Changing a minibinder against a BrnT family toxin

Our target was a bacterial BrnT family toxin.

Target sequence: MWLDLSQSEGFEWDEGNQAKSLEKHGITQLETEESFFNFYIVFPDQRHSQTEKRFGMYGQTQAGKLLFVAFTIRTRRIRIISARPANKKERKTYEETYKKAA

Starting binder: SKKIRKKLKKKLTKEFKALMKPLKKINKALKKEVKKQEKAIKKAIKETDDDDVKEDLQEALETLHAKGNREFASLNEKTITLKRRYRRLSKLLD

The two are predicted to dock like this:
């Protein structure tokens, strides 16, 4: 799918999500935000889309670390649900798609 | 003083709007083009009975989306960074 996130007012961080990815996966807020600014693949996250539309994304940090990011959009802001390093299969998918978009 | 801060805030807002204007124009054009091509590909998929042609059209659709998202990522960087800077500086002048 495609998704225009440039209309966003920024990212939503509060006590409910601000430390979660750092504590679980060692991924900072800054790294997570950076991943939206490089080539990304976005898709619906059907596993968690009960009452609120959720998305999954593969994107790179500024340092080139590939992440999987789960997020939603609330009141024109990107709300991060979780961010973790991408696995081997996810990285392969990202690299193949990157070649198609070149 | 309060007068100086108000004057600086007006200058900040004017500069922000000037920087955002070309980005909004690029964004509008990009979305329009992606939607146009997407509609054409989806129509062709719906009208085709050949499975091999459908597969080729699905790949073209995936490529269109990937290329679109590459362009949106560049716009995300520019627009979100500007909006955040403007909001931060505007608060300092309140």
């Amino acid at each position: 799918m495609w998704l225009d996130l440039s209309q966003s007012e920024g990212f939503e961080w509060d006590e409910g999500n601000q430390a979660k990815s750092l504590e679980k996966h060692g991924i900072t807020q800054l790294e997570t935000e950076e991943s939206f600014f490089n080539f990304y693949i976005v898709f619906p996250d059907q596993r968690h889309s009960q009452t609120e539309k959720r998305f999954g994304m593969y994107g790179q940090t500024q340092a080139g670390k590939l992440l999987f990011v789960a997020f939603t959009i609330r009141t024109r802001r990107i709300r991060i649900i979780s961010a973790r390093p991408a696995n081997k299969k996810e990285r392969k998918t990202y690299e193949e798609t990157y070649k198609k978009a070149a | 003083s309060k007068k100086i801060r108000k004057k600086l805030k007006k200058k900040l807002t004017k500069e922000f709007k000037a920087l955002m204007k070309p980005l909004k124009k690029i964004n509008k054009a990009l979305k329009k083009e992606v939607k146009k091509q997407e509609k054409a590909i989806k129509k062709a998929i719906k009208e085709t009975d050949d499975d091999d042609v459908k597969e080729d059209l699905q790949e073209a659709l995936e490529t269109l989306h990937a290329k679109g998202n590459r362009e949106f990522a560049s716009l995300n960087e520019k627009t979100i960074t500007l909006k955040r800077r403007y909001r931060r500086l505007s608060k300092l002048l309140d």

Every structure and outcome here was computed, and none was measured.

We began with R87->Q on the binder's second helix, and predicted affinity fell sharply against the starting design, our first reference. R87 had made a salt bridge with target E9 and a hydrogen bond to its backbone, despite lying near the like charge of target R77. The variant had no reliable pose, but shorter, neutral glutamine could not have kept that salt bridge.

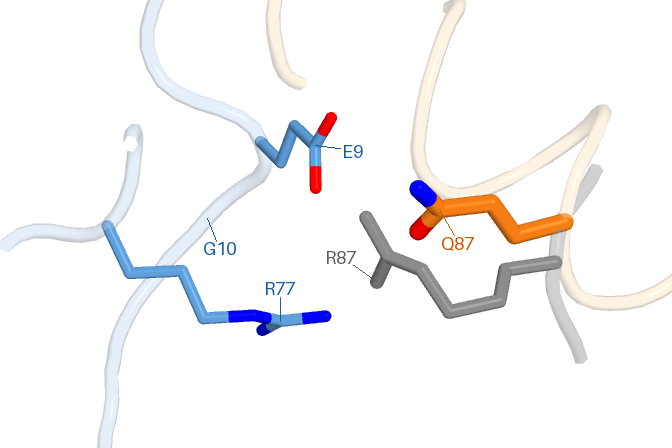
R87->Q near target E9, G10 and R77, with the old side chain gray, the new one orange and target residues blue. Only one of the repeated predictions is pictured each time, with dashes for its possible hydrogen bonds; a bond that most other predictions lack is treated as absent in the text.

Upon A73->M, the modelled complex formed far less readily. This alanine on the second helix had nestled against target F37, N38 and Y40. Methionine gave no trustworthy pose, perhaps because there was little room for it.

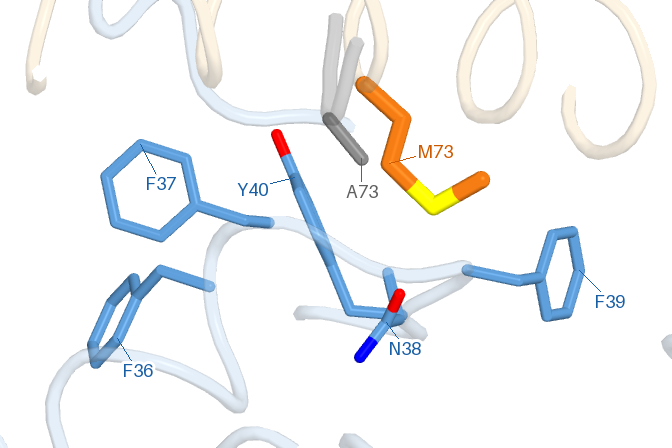
A73->M beside target F36 through Y40.

Next came N69->Q, and the prediction was far worse. N69 had hydrogen-bonded to the backbone of target M1 and L3 while resting against W2 and Y40. Glutamine offers the same amide one carbon farther out, yet no dependable pose emerged, suggesting that reach mattered.

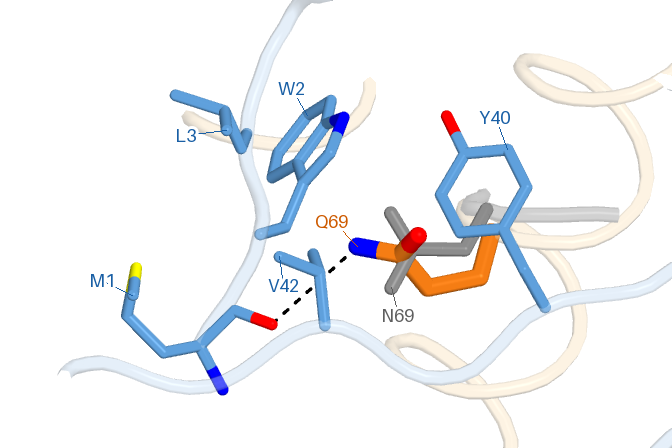
N69->Q with target M1, W2, L3, Y40 and V42.

A73->E appeared in the model to impair binding severely. Again the alanine's fit against target F37, N38 and Y40 gave way to an uncertain pose. Burying a charge may have hurt, but neutral methionine had fared badly too, making size the simpler explanation.

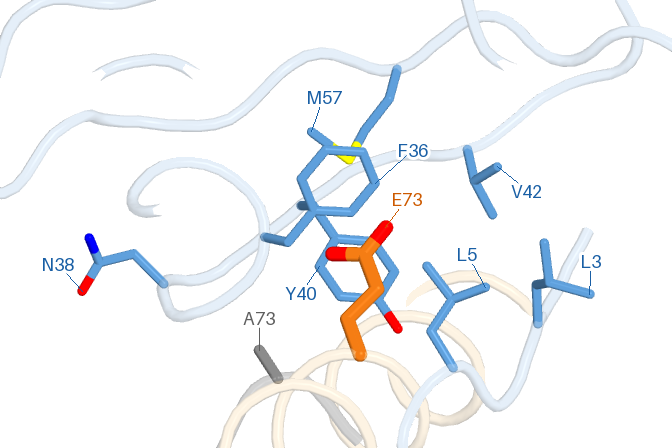
A73->E laid onto the earlier design's pose, near target L3, L5, F36, N38 and Y40.

The swap N27->A, on the first helix, was expected to strengthen the complex. Asparagine had hydrogen-bonded to target D4, S6 and Q7, which alanine only grazed. Binder K31 also lost its packing and salt bridge with target D4, and binder K83 its bond to the target's S6 backbone. These losses did not explain the gain, although alanine does suit a helix better. This design became the reference.

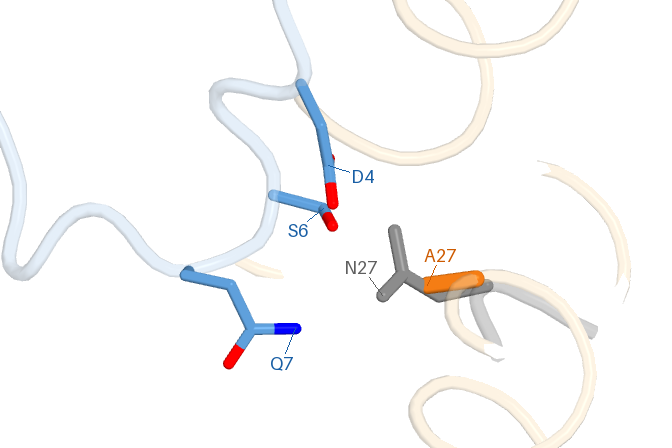
N27->A opposite target D4, S6 and Q7.

With K31->R, one turn along, the predicted interaction was strongly disfavoured. The lysine had lain against target W2. Arginine kept the charge but yielded no credible pose, so its broader tip may have fitted poorly.

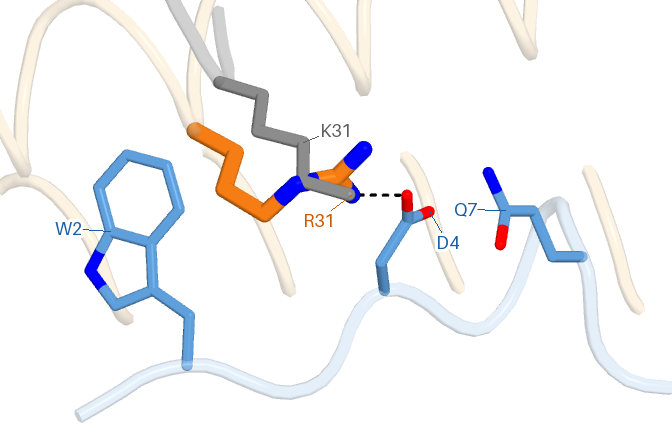
K31->R near target W2, D4 and Q7.

Back on the second helix, T79->A lowered computed affinity a great deal. Threonine had both packed against target S6 and hydrogen-bonded to its backbone. Alanine lacks the hydroxyl and some of the bulk, and without a reliable pose we could not say which mattered more.

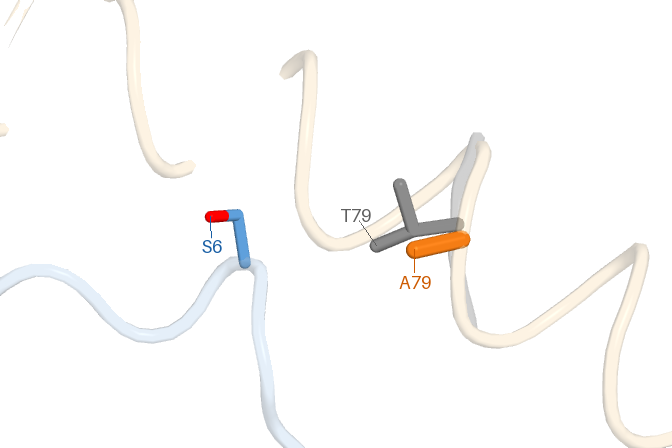
T79->A beside target S6.

Upon G68->A, the complex was predicted to form about as readily as before. The glycine had no steady contact, and alanine just brushed target W2. Binder K31 regained its packing on target D4, while binder E38 lost its hydrogen bond to target W2. These shifts may have offset each other, and we kept the reference.

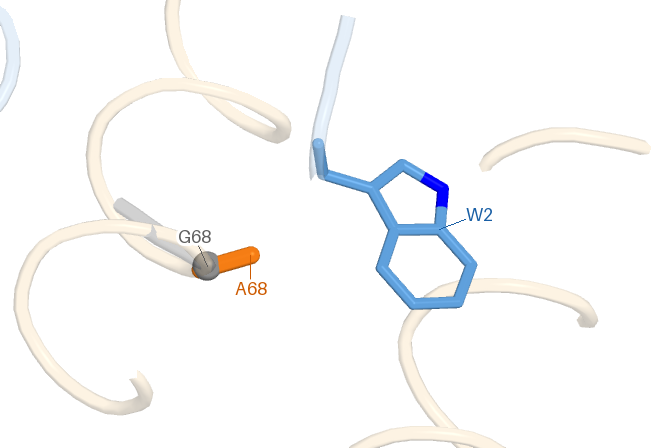
G68->A near target W2.

For E77->F, the computed verdict was little difference. Glutamate had packed against target F37, and so did phenylalanine, while binder E59 picked up contact with target K100. An aromatic partner for F37 apparently offered no advantage, and the swap was not carried forward.

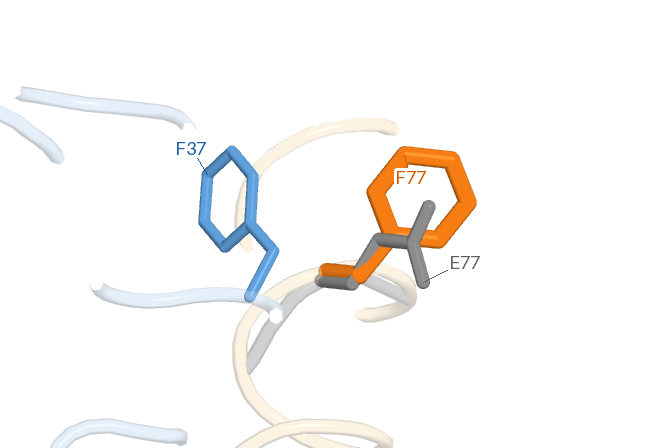
E77->F against target F37.

In the next step, K83->R appeared to impair modelled binding badly. In the reference, this lysine donated a hydrogen bond to the backbone of target S8. Arginine left the pose unresolved, possibly because its flat guanidinium could not sit where the compact amine had.

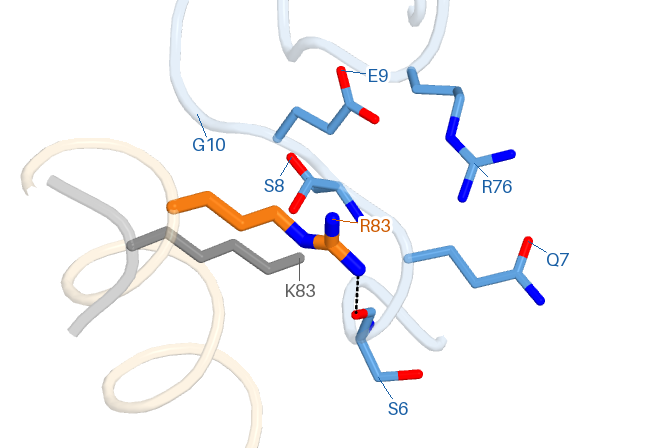
K83->R alongside target S6 through G10 and R76.

F72->L was expected to weaken the complex greatly. Phenylalanine, on the second helix, had covered target W2, L3 and D4, whereas leucine no longer reached L3. Binder N69 lost its packing on target W2 and its bond to the L3 backbone, and binder E38 lost its bond to W2. I infer that the ring helped seat the start of the target chain for its neighbours.

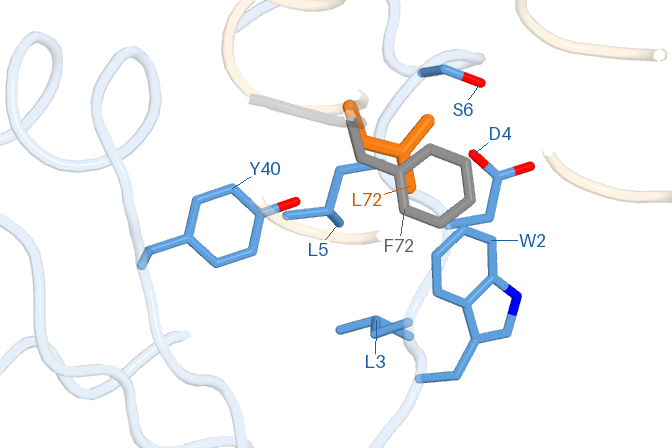
F72->L with target W2 through S6 and Y40.

Under E38->R, the modelled interaction was heavily disfavoured. This first-helix glutamate had hydrogen-bonded to target W2, whose ring NH is a natural donor. Arginine reverses the charge and cannot accept such a bond, which may be why no convincing pose appeared.

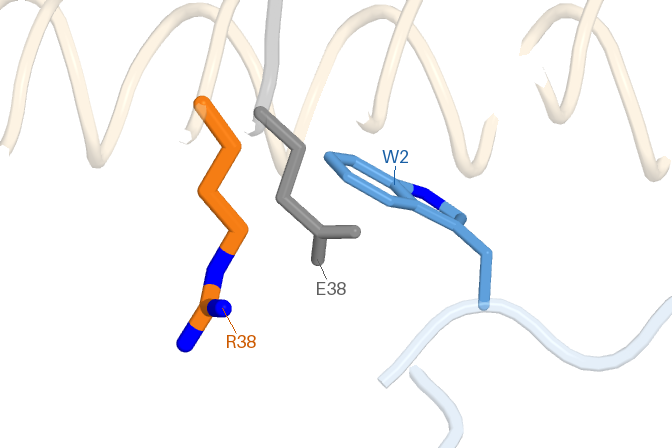
E38->R beside target W2.

With L75->H on the second helix, predicted affinity dropped steeply. Both side chains only skimmed target S6, and the changes lay elsewhere. Binder K31 gained a salt bridge with target D4, and binder F72 gained contact with target S6 but lost L3. Binder E38 lost its bond to target W2, and binder N76 its packing on target F37. Leucine may have been supporting the binder's own shape in a way polar histidine could not.

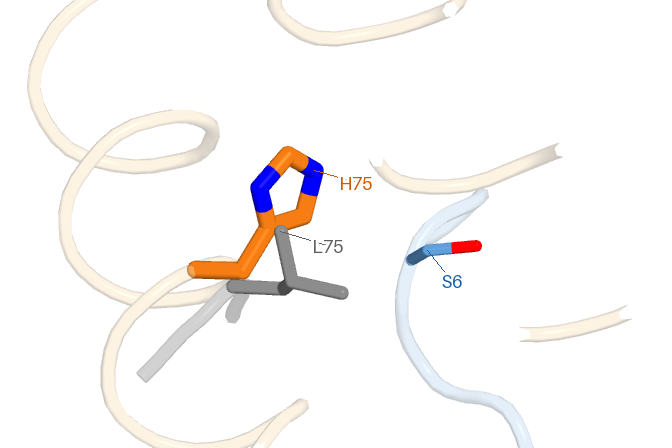
L75->H near target S6.

Upon R70->L, the computed complex formed more readily. Arginine had packed on target F39 and hydrogen-bonded to the backbone of A101. Leucine gave up that bond and packed against both residues, while binder T63 gained contact with target K100 and binder A66 with target A101. A compact hydrophobic side chain seemed to suit this nonpolar patch. The design, now carrying N27->A/R70->L, became the reference.

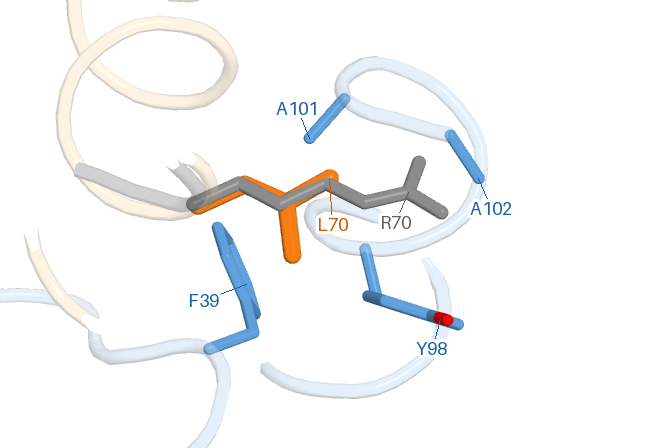
R70->L among target F39, Y98, A101 and A102.

For E59->W, earlier on the same helix, the prediction was much worse. Glutamate had made only glancing contact with target K100, and tryptophan produced no reliable pose. Lost charge attraction or added bulk could have been responsible, but so faint a contact explained little.

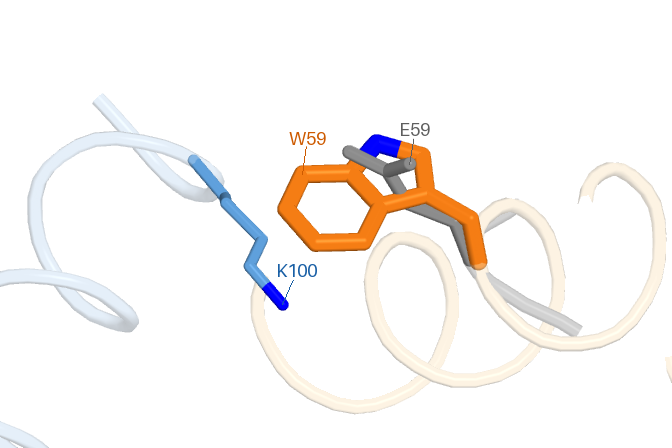
E59->W near target K100.

K67->M appeared to impair predicted binding substantially. Lysine had packed against target A101, and methionine did the same, so the contacts did not account for the drop. The reference stayed as it was.

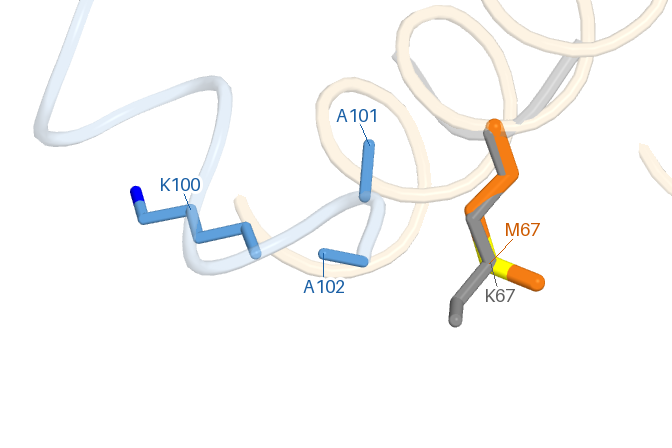
K67->M beside target K100, A101 and A102.

The best design overall carried N27->A/R70->L. It was predicted to bind far better than the start, with a confidently modelled interface.

Final binder: SKKIRKKLKKKLTKEFKALMKPLKKIAKALKKEVKKQEKAIKKAIKETDDDDVKEDLQEALETLHAKGNLEFASLNEKTITLKRRYRRLSKLLD

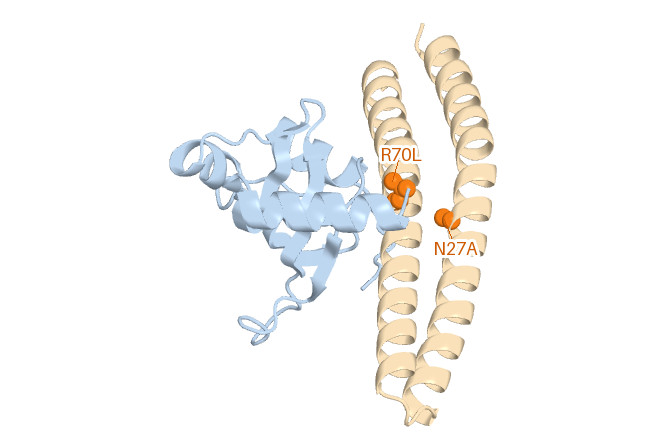
The whole final complex, with the target pale blue, the binder pale orange and side chains that differ from the start as orange spheres.

So what did this target want? The predictions favoured enclosing target W2 with binder K31, V34, K35, H65 and an aromatic F72, with E38 as a hydrogen-bond partner and the short amide of N69 holding the nearby backbone. Against target F37 through Y40, they favoured a small side chain at binder position 73, with N76 and I80 packing on F37, and a hydrophobic leucine at 70 spanning target F39 and A101. Along target S6 through E9, they favoured the binder's hydroxyl-bearing T79, lysine at 83 and arginine at 87, while binder R84, never varied, paired with target E33.

On the binder, alanine was preferred to asparagine at 27, and the swaps tried at 68 and 77 made little difference. The predictions argued against bulk at 73, a longer amide at 69, a smaller side chain at 72 or 79, arginine at 31, 38 or 83, and losing the charge at 87. They also favoured keeping E59, K67 and L75, however modest their contacts looked.